Reshaping a minibinder against a bacterial toxin

The starting design is a 91-residue minibinder that lays its fourth helix and the preceding loop against a toxin from the Terrabacteria group. The target chain may be just one domain of that toxin.

Target sequence: MPFGDVVVDPRVSKRHPDVSEHSVHVAWSNVVRFMPREGTDPLRYVAVGYDERGRLLEMVAVLDESDRWHVFHAMKATPKVLHELMLL

Starting binder sequence: MTAQDREDLAFLRRMLGLAERGEMTRRQQREAARALARTRDPEVRRMALRVFRAVGEVNPGIFGSGISEVSDEDLESYVLDYLAMLEHEDQ

Backbone model:
Amino acid sequence: MPFGDVVVDPRVSKRHPDVSEHSVHVAWSNVVRFMPREGTDPLRYVAVGYDERGRLLEMVAVLDESDRWHVFHAMKATPKVLHELMLL
Amino acid sequence: MTAQDREDLAFLRRMLGLAERGEMTRRQQREAARALARTRDPEVRRMALRVFRAVGEVNPGIFGSGISEVSDEDLESYVLDYLAMLEHEDQ
């Protein structure tokens, strides 16, 4: 689990109404794999983790100036992100 | 098509070549994503997604590897979530 507080961008649940801010907080606490996307600025991290319903969510975040994880992308995990994280 | 859609489509058409060469600036990416976010016009949407597919294919750091295999609906989701990050940086 990545260390630090989490801030979920409110536009995540607007775009993905089946994925609440609570689901993201739970999935972040249950991260299975967490990796940086090398060469990005700010450095972006991709992660997958299980939410409160047992769904595997993919998430992308940056560490903000207050050392909080700003999660700006979350949805049900796709094969693309699972391949990126070497889980497929 | 609105007057905004017409301006956005012209802009997006100019961006396509830049995207394919890896030459879009972050500001241009933000403006292209804003065009996608505000439009209801299918031609603007289609061109915006074409631009961002090129962006993602050239730079796997933005959307990760394998962007060519992503549906238009998932790509739109990726782009609009990326816009959220870009707009956070402006604060």

Every structure and outcome here is computed, and none rests on a binding measurement.

Along helix 4, binder Asp81 and Glu87 form salt bridges with target Arg15 and Arg11, respectively. Binder Tyr78, Met85 and His88 rest on the target's strands, near His73, Phe72 and His70. The binder's loop meets target Arg37 and Lys80. Each mutant is made from the best design so far, called the incumbent, and compared with it.

The first mutant changes Leu83 to Ile in helix 4, where the leucine only grazes target Arg11. The prediction is about level, so the incumbent stays. Ile83 makes no steady contact, and binder Asp81 and Met85 lose their packing against target Phe72 and Val62, respectively. Position 83 seems peripheral.

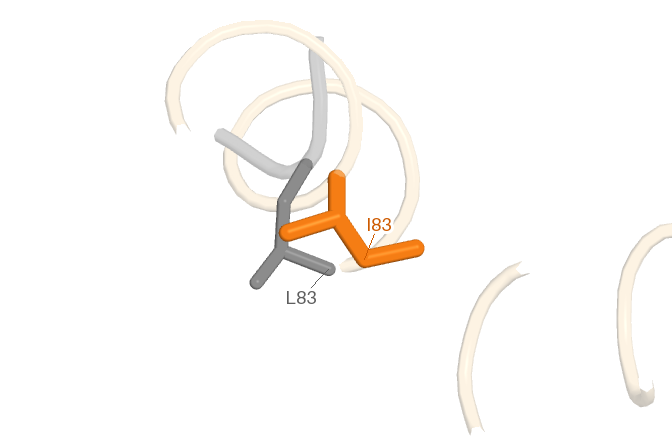
Leu83 to Ile, with the old side chain gray and the new one orange; target residues, blue in close-ups, are too distant to appear here. Only one of the repeated predictions is pictured each time, with dashes for its possible hydrogen bonds; some don't hold up in repeat predictions, and the text doesn't count them.

The next edit is Ser77 to Gln, replacing a helix 4 residue that hydrogen-bonds to target His16. This mutant is predicted to bind worse. It has no reliable placement on the target, so its contacts are unknown, but glutamine may be too long for the space.

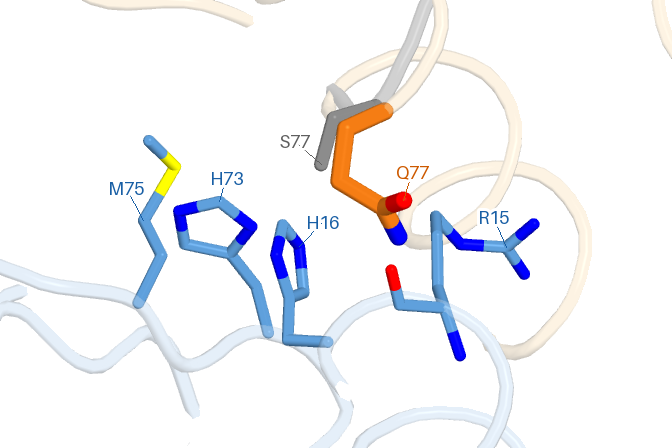
Ser77 to Gln, laid onto the incumbent's pose beside target Arg15, His16, His73 and Met75.

Asp81 to Glu lengthens the side chain that pairs with target Arg15, lies against Phe72 and His73, and hydrogen-bonds to His73. The mutant comes out behind in the prediction, with no dependable bound structure. Since the charge is unchanged, the exact reach of the carboxylate probably matters.

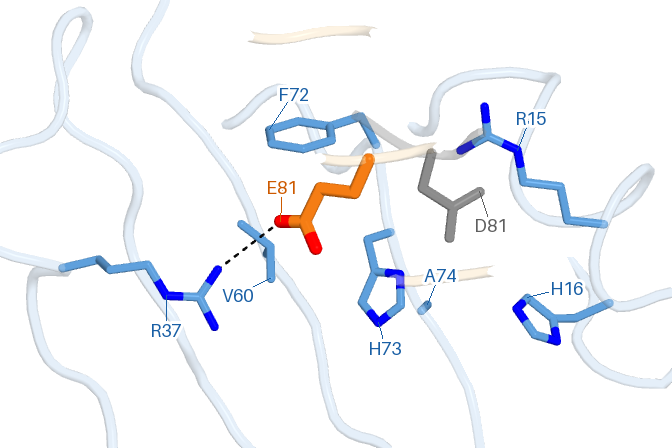
Asp81 to Glu among target Arg15, His16, Phe72 and His73.

One mutant combines Phe63 to Glu and Ser65 to Trp in the loop with Leu80 to Arg and Ala84 to Glu in helix 4. The Phe63 backbone hydrogen-bonds to target Arg37 and Lys80, and Ser65 brushes target Lys80 and Glu84. Leu80 and Ala84 meet target Arg15 and Arg11, respectively, through packing and backbone hydrogen bonds. Predicted binding is worse, and the placement is uncertain. An arginine beside target Arg15 could be repelled, though no single edit can be blamed.

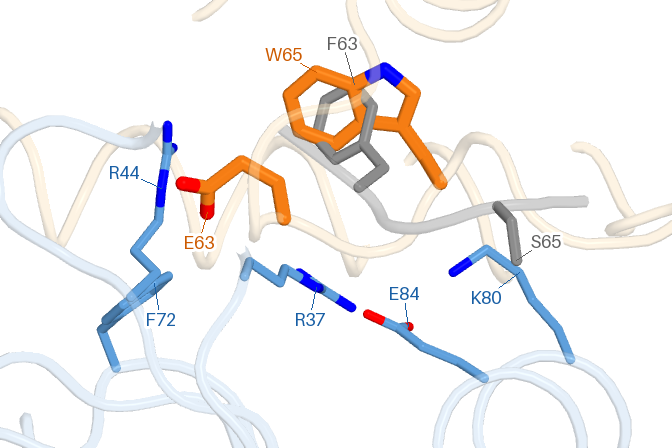
Phe63 to Glu and Ser65 to Trp, overlaid on the incumbent near target Arg37, Lys80 and Glu84.

Ala84 to Ile enlarges the small helix residue that sits against target Arg11. This mutant is predicted to bind better and becomes the incumbent. Ile84 contacts target Asp9, Arg11 and Phe72, suggesting that its branched hydrocarbon covers surface that alanine leaves open. The gain comes even though binder Ser77 loses its hydrogen bond to target His16 and binder Met85 leaves target Val62. In this design, binder Asp81 also hydrogen-bonds to target His16.

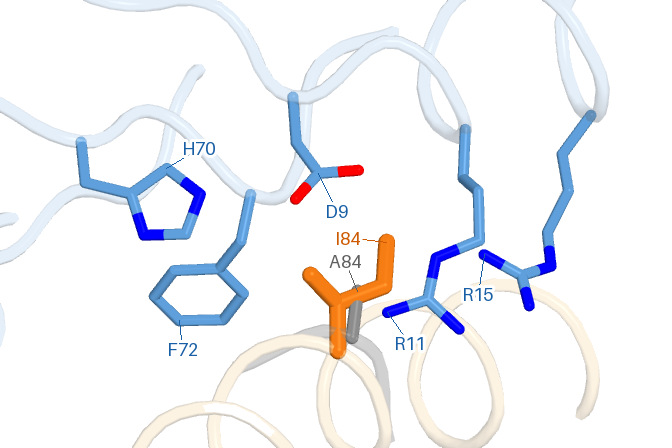
Ala84 to Ile with target Asp9, Arg11, Arg15, His70 and Phe72.

With Ile84 carried forward, the next mutant changes Phe63 to Leu, Gly66 to Ser, Tyr78 to Gly and Asp81 to Thr. In the loop, Phe63 supplies its backbone bonds and Gly66 skims target Lys80. Tyr78 hydrogen-bonds to target Glu58 and leans on His73 and Lys80, while binder Asp81 engages target Arg15, His16, Phe72 and His73. The mutant comes out far behind in the prediction and finds no convincing position. Removing both a ring and a salt bridge is a plausible cause, but the effects cannot be separated.

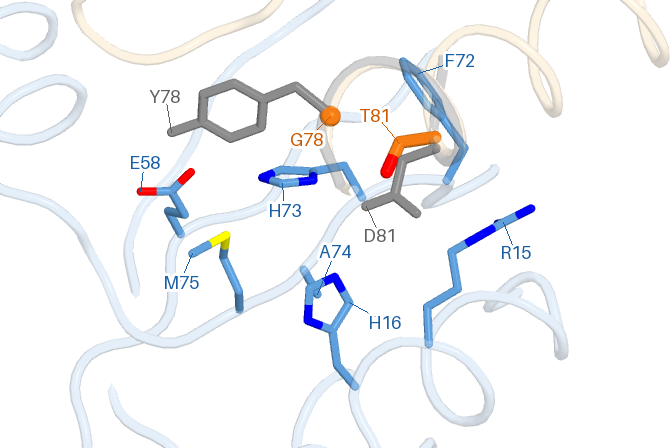
Asp81 to Thr and Tyr78 to Gly, overlaid on the incumbent near target Arg15, His16, Glu58 and His73.

Gly64 to Gln and Ile67 to Glu in the loop come together with Asp74 to Trp and Ser77 to Tyr in helix 4. Ile67 rests against target Lys80. The others make only glancing contacts: Gly64 with target Arg37, Lys80 and Glu84, Asp74 with target Met75 and Thr78, and Ser77 with target His16. Binding is predicted to be far worse, with no trustworthy complex. Three side chains grow considerably, so crowding is possible, as is a change in loop shape when glycine is lost.

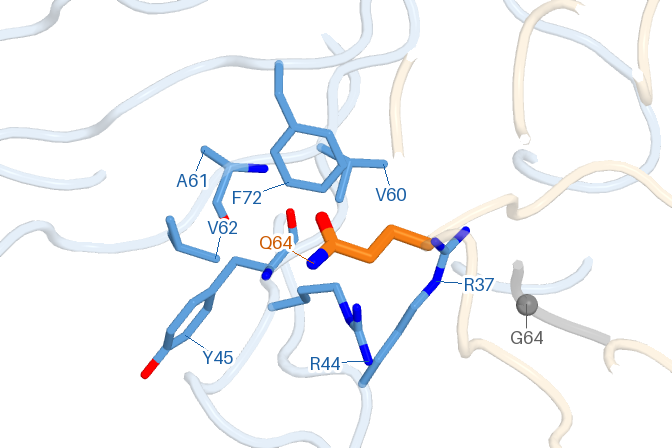
Gly64 to Gln, laid onto the incumbent's pose near target Arg37, Arg44, Val62 and Phe72.

Another mutant carries Arg26 to His, Gly61 to Gln, Ser65 to Asn and Asp81 to Leu. Arg26, in helix 2, hydrogen-bonds to the backbone of target Asp41. In the loop, Gly61 lightly meets target Arg37, Glu38, Thr40 and Arg44, and Ser65 brushes target Lys80 and Glu84. Asp81 holds the salt bridge to target Arg15. The prediction puts this mutant far behind and leaves its placement unresolved. Leucine cannot make the polar bonds of aspartate, which may account for part of the loss.

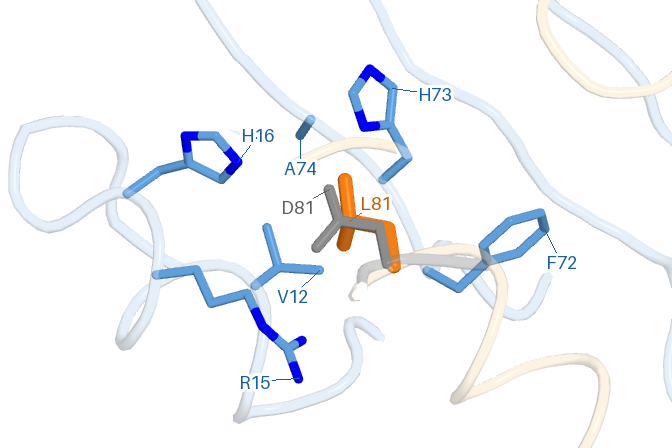
Asp81 to Leu, overlaid on the incumbent beside target Arg15, His16, Phe72 and His73.

Next come Pro60 to Leu, Val70 to Arg, Asp81 to Gln and Ile84 to Trp. In the loop, Pro60 grazes target Arg37 and Val70 lies against target Lys80. Asp81 pairs with target Arg15, and Ile84 covers target Asp9, Arg11 and Phe72. The combination is predicted to bind far worse, and no clear binding mode emerges. A lost salt bridge, a positive charge near target Lys80 and an oversized tryptophan could each contribute.

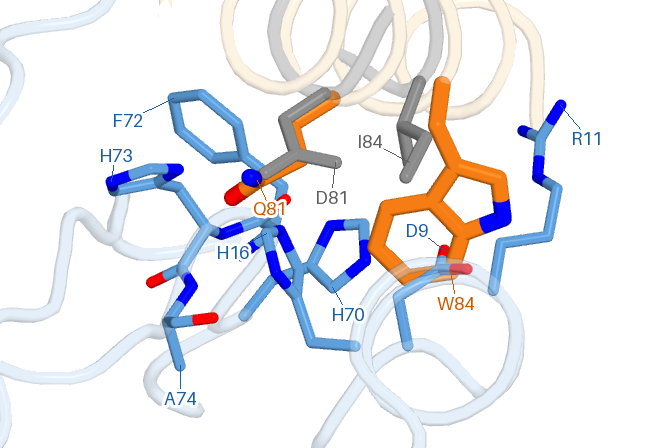
Asp81 to Gln and Ile84 to Trp, overlaid on the incumbent near target Asp9, Arg11, His16, Phe72 and His73.

His88 to Tyr exchanges the ring that rests on target His70 near the end of helix 4. Predicted binding is essentially unchanged, and the edit is not kept. Tyr88 rests on the same histidine, so the two rings appear to do the same job in this setting.

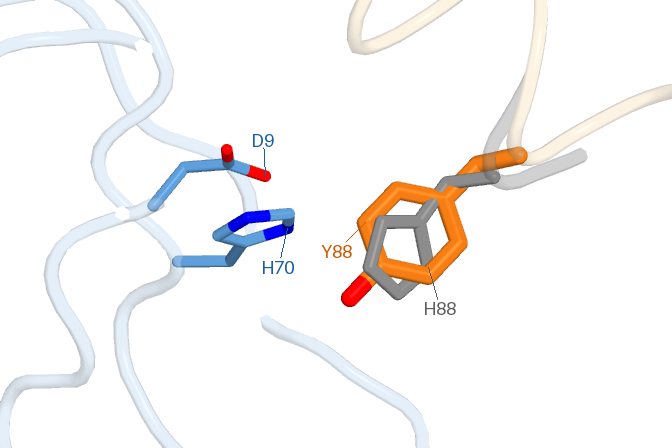
His88 to Tyr with target Asp9 and His70.

The following mutant joins Gly66 to Glu, Tyr78 to Val, Ile84 to Asp and His88 to Leu. Gly66 skims target Lys80, Tyr78 meets target Glu58, His73 and Lys80, Ile84 covers target Asp9, Arg11 and Phe72, and His88 touches target His70. It comes out far behind in the prediction, without a credible docked structure. Two rings disappear and an acid replaces a hydrocarbon beside target Asp9, any of which might be costly.

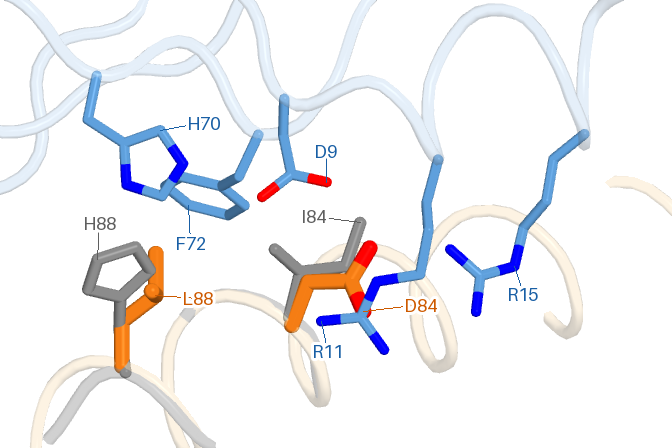
Ile84 to Asp and His88 to Leu, overlaid on the incumbent near target Asp9, Arg11, His70 and Phe72.

Asp81 to Ile, made alone, puts a hydrocarbon where the carboxylate bonds to target Arg15, His16 and His73. The mutant is predicted to bind far worse and cannot be placed with confidence. Here the loss belongs to one edit. Together with the glutamate result, it suggests that this site needs both the charge and the short reach of aspartate.

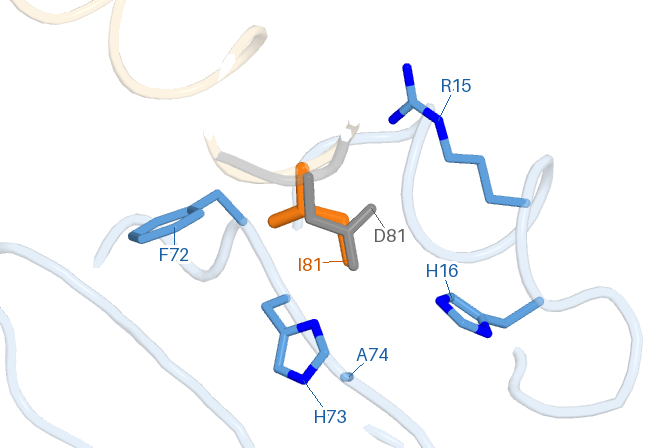
Asp81 to Ile, laid onto the incumbent's pose beside target Arg15, His16, Phe72 and His73.

Arg26 to Ala trims the helix 2 side chain that reaches the backbone of target Asp41. The mutant roughly ties in the prediction, and the incumbent stands. Ala26 has no steady contact with the target, so that hydrogen bond probably contributes little.

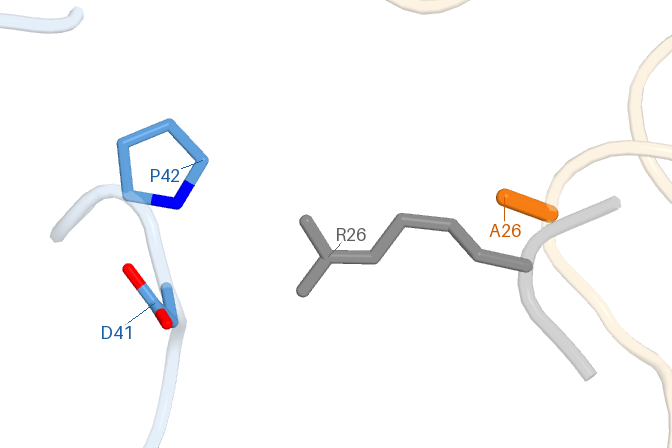
Arg26 to Ala with target Asp41 and Pro42.

Gln4 to Arg in helix 1 is combined with Met85 to Glu, His88 to Tyr and Glu89 to His in helix 4. Gln4 has no steady target contact. Met85 lies against target Arg44 and Phe72, His88 against target His70, and Glu89 against target Pro42. This mutant comes out far ahead in the prediction, and all four edits pass into the new incumbent.

Glu85 forms a salt bridge with target Arg44 while touching Val62 and Phe72. Tyr88 stays on target His70 and adds packing and a hydrogen bond with target Asp64. His89 only grazes target Pro42, and binder Arg4 remains unengaged. Elsewhere, binder Ser77 gains a hydrogen bond to target Arg15, and binder Ile84 reaches target Val12. Hydrogen bonds from binder Arg26 to target Asp41 and binder Tyr78 to target Glu58 are lost, as is the packing of binder Ile67 on target Lys80. The new charge pair is an attractive explanation, especially as Tyr88 alone makes little difference, but no mutant isolates Glu85 and the edits may cooperate.

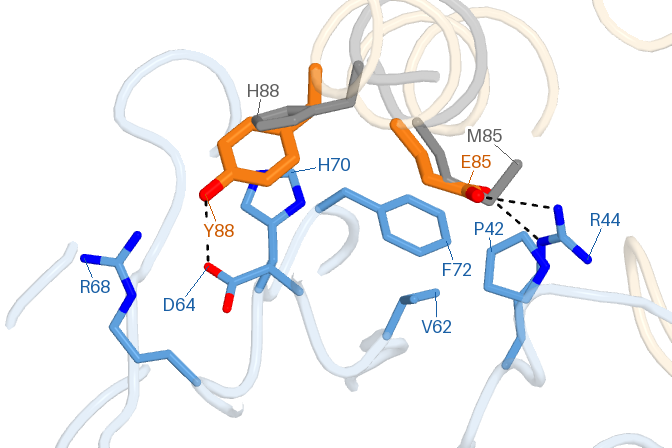
Met85 to Glu and His88 to Tyr with target Arg44, Val62, Asp64, His70 and Phe72.

On this incumbent, the loop edits Asn59 to Leu, Phe63 to Tyr and Val70 to Phe accompany Tyr78 to Glu. Asn59 hydrogen-bonds to the backbone of target Gly39, and the Phe63 backbone to target Arg37 and Lys80. Val70 and Tyr78 both lean on target Lys80, and the tyrosine also on target His73. Predicted binding is far worse, with no reliable arrangement of the two chains. Disturbed packing around that lysine is one possible reason.

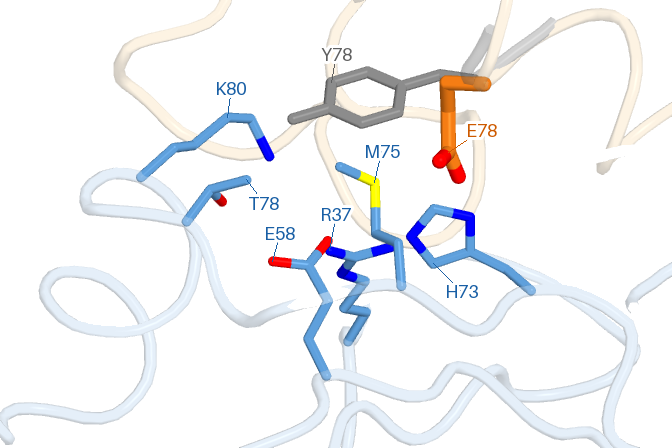
Tyr78 to Glu, overlaid on the incumbent near target Glu58, His73, Thr78 and Lys80.

Another combination is Arg26 to Pro, Asn59 to His, Ile62 to Thr and Tyr78 to Val. Arg26 now sits near the like charge of target Arg44, and Asn59 bonds to target Gly39. Loop residue Ile62 brushes target Arg37, Thr40 and Arg44, while Tyr78 rests on target His73 and Lys80. The mutant falls far behind in the prediction, and its contacts cannot be assigned. Proline may distort helix 2, and valine probably cannot cover the surface that tyrosine does.

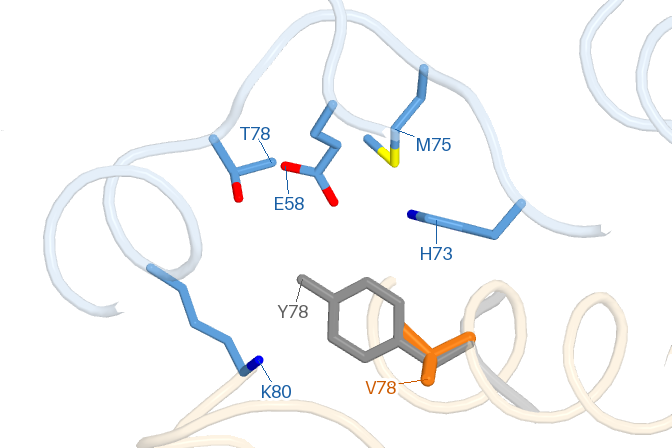
Tyr78 to Val, laid onto the incumbent's pose near target Glu58, His73, Met75, Thr78 and Lys80.

The best design overall therefore carries Gln4 to Arg, Ala84 to Ile, Met85 to Glu, His88 to Tyr and Glu89 to His. Its interface is modelled with confidence, and it is predicted to bind far better than the starting design.

Final binder sequence: MTARDREDLAFLRRMLGLAERGEMTRRQQREAARALARTRDPEVRRMALRVFRAVGEVNPGIFGSGISEVSDEDLESYVLDYLIELEYHDQ

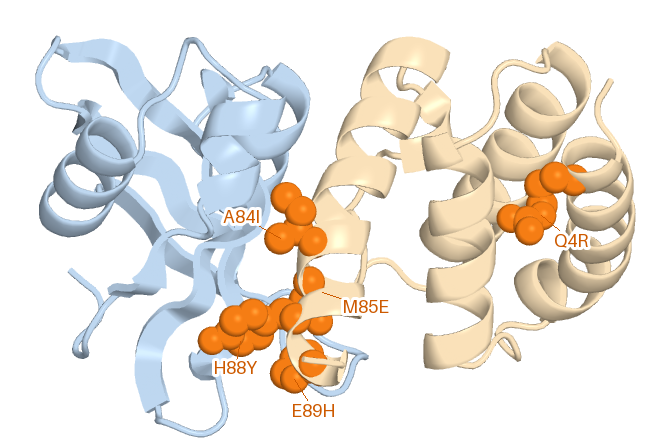
The whole final complex, with the target pale blue, the binder pale orange and the side chains that differ from the start as orange spheres.

For this target, the predictions favor a helix that offers acids to the target's arginines and packs closely between them. Binder Asp81, facing target Arg15, His16 and His73, is the clearest requirement, since even glutamate falls short. Binder Glu85 and Glu87 pair with target Arg44 and Arg11, although neither is tested alone. Position 84 favors isoleucine over alanine against target Phe72, and position 88 accepts either histidine or tyrosine against target His70. Position 77 does better with a small serine than with glutamine. Binder Tyr78 and the loop that bonds through its backbone to target Arg37 and Lys80 look worth preserving, though that evidence comes only from combined edits.

Binder positions 26 and 83 tolerate the single edits tried. The predictions argue against replacing Asp81 or lengthening Ser77 and, less certainly, against removing the Tyr78 ring, crowding the loop, or putting an acid or a very bulky side chain at position 84.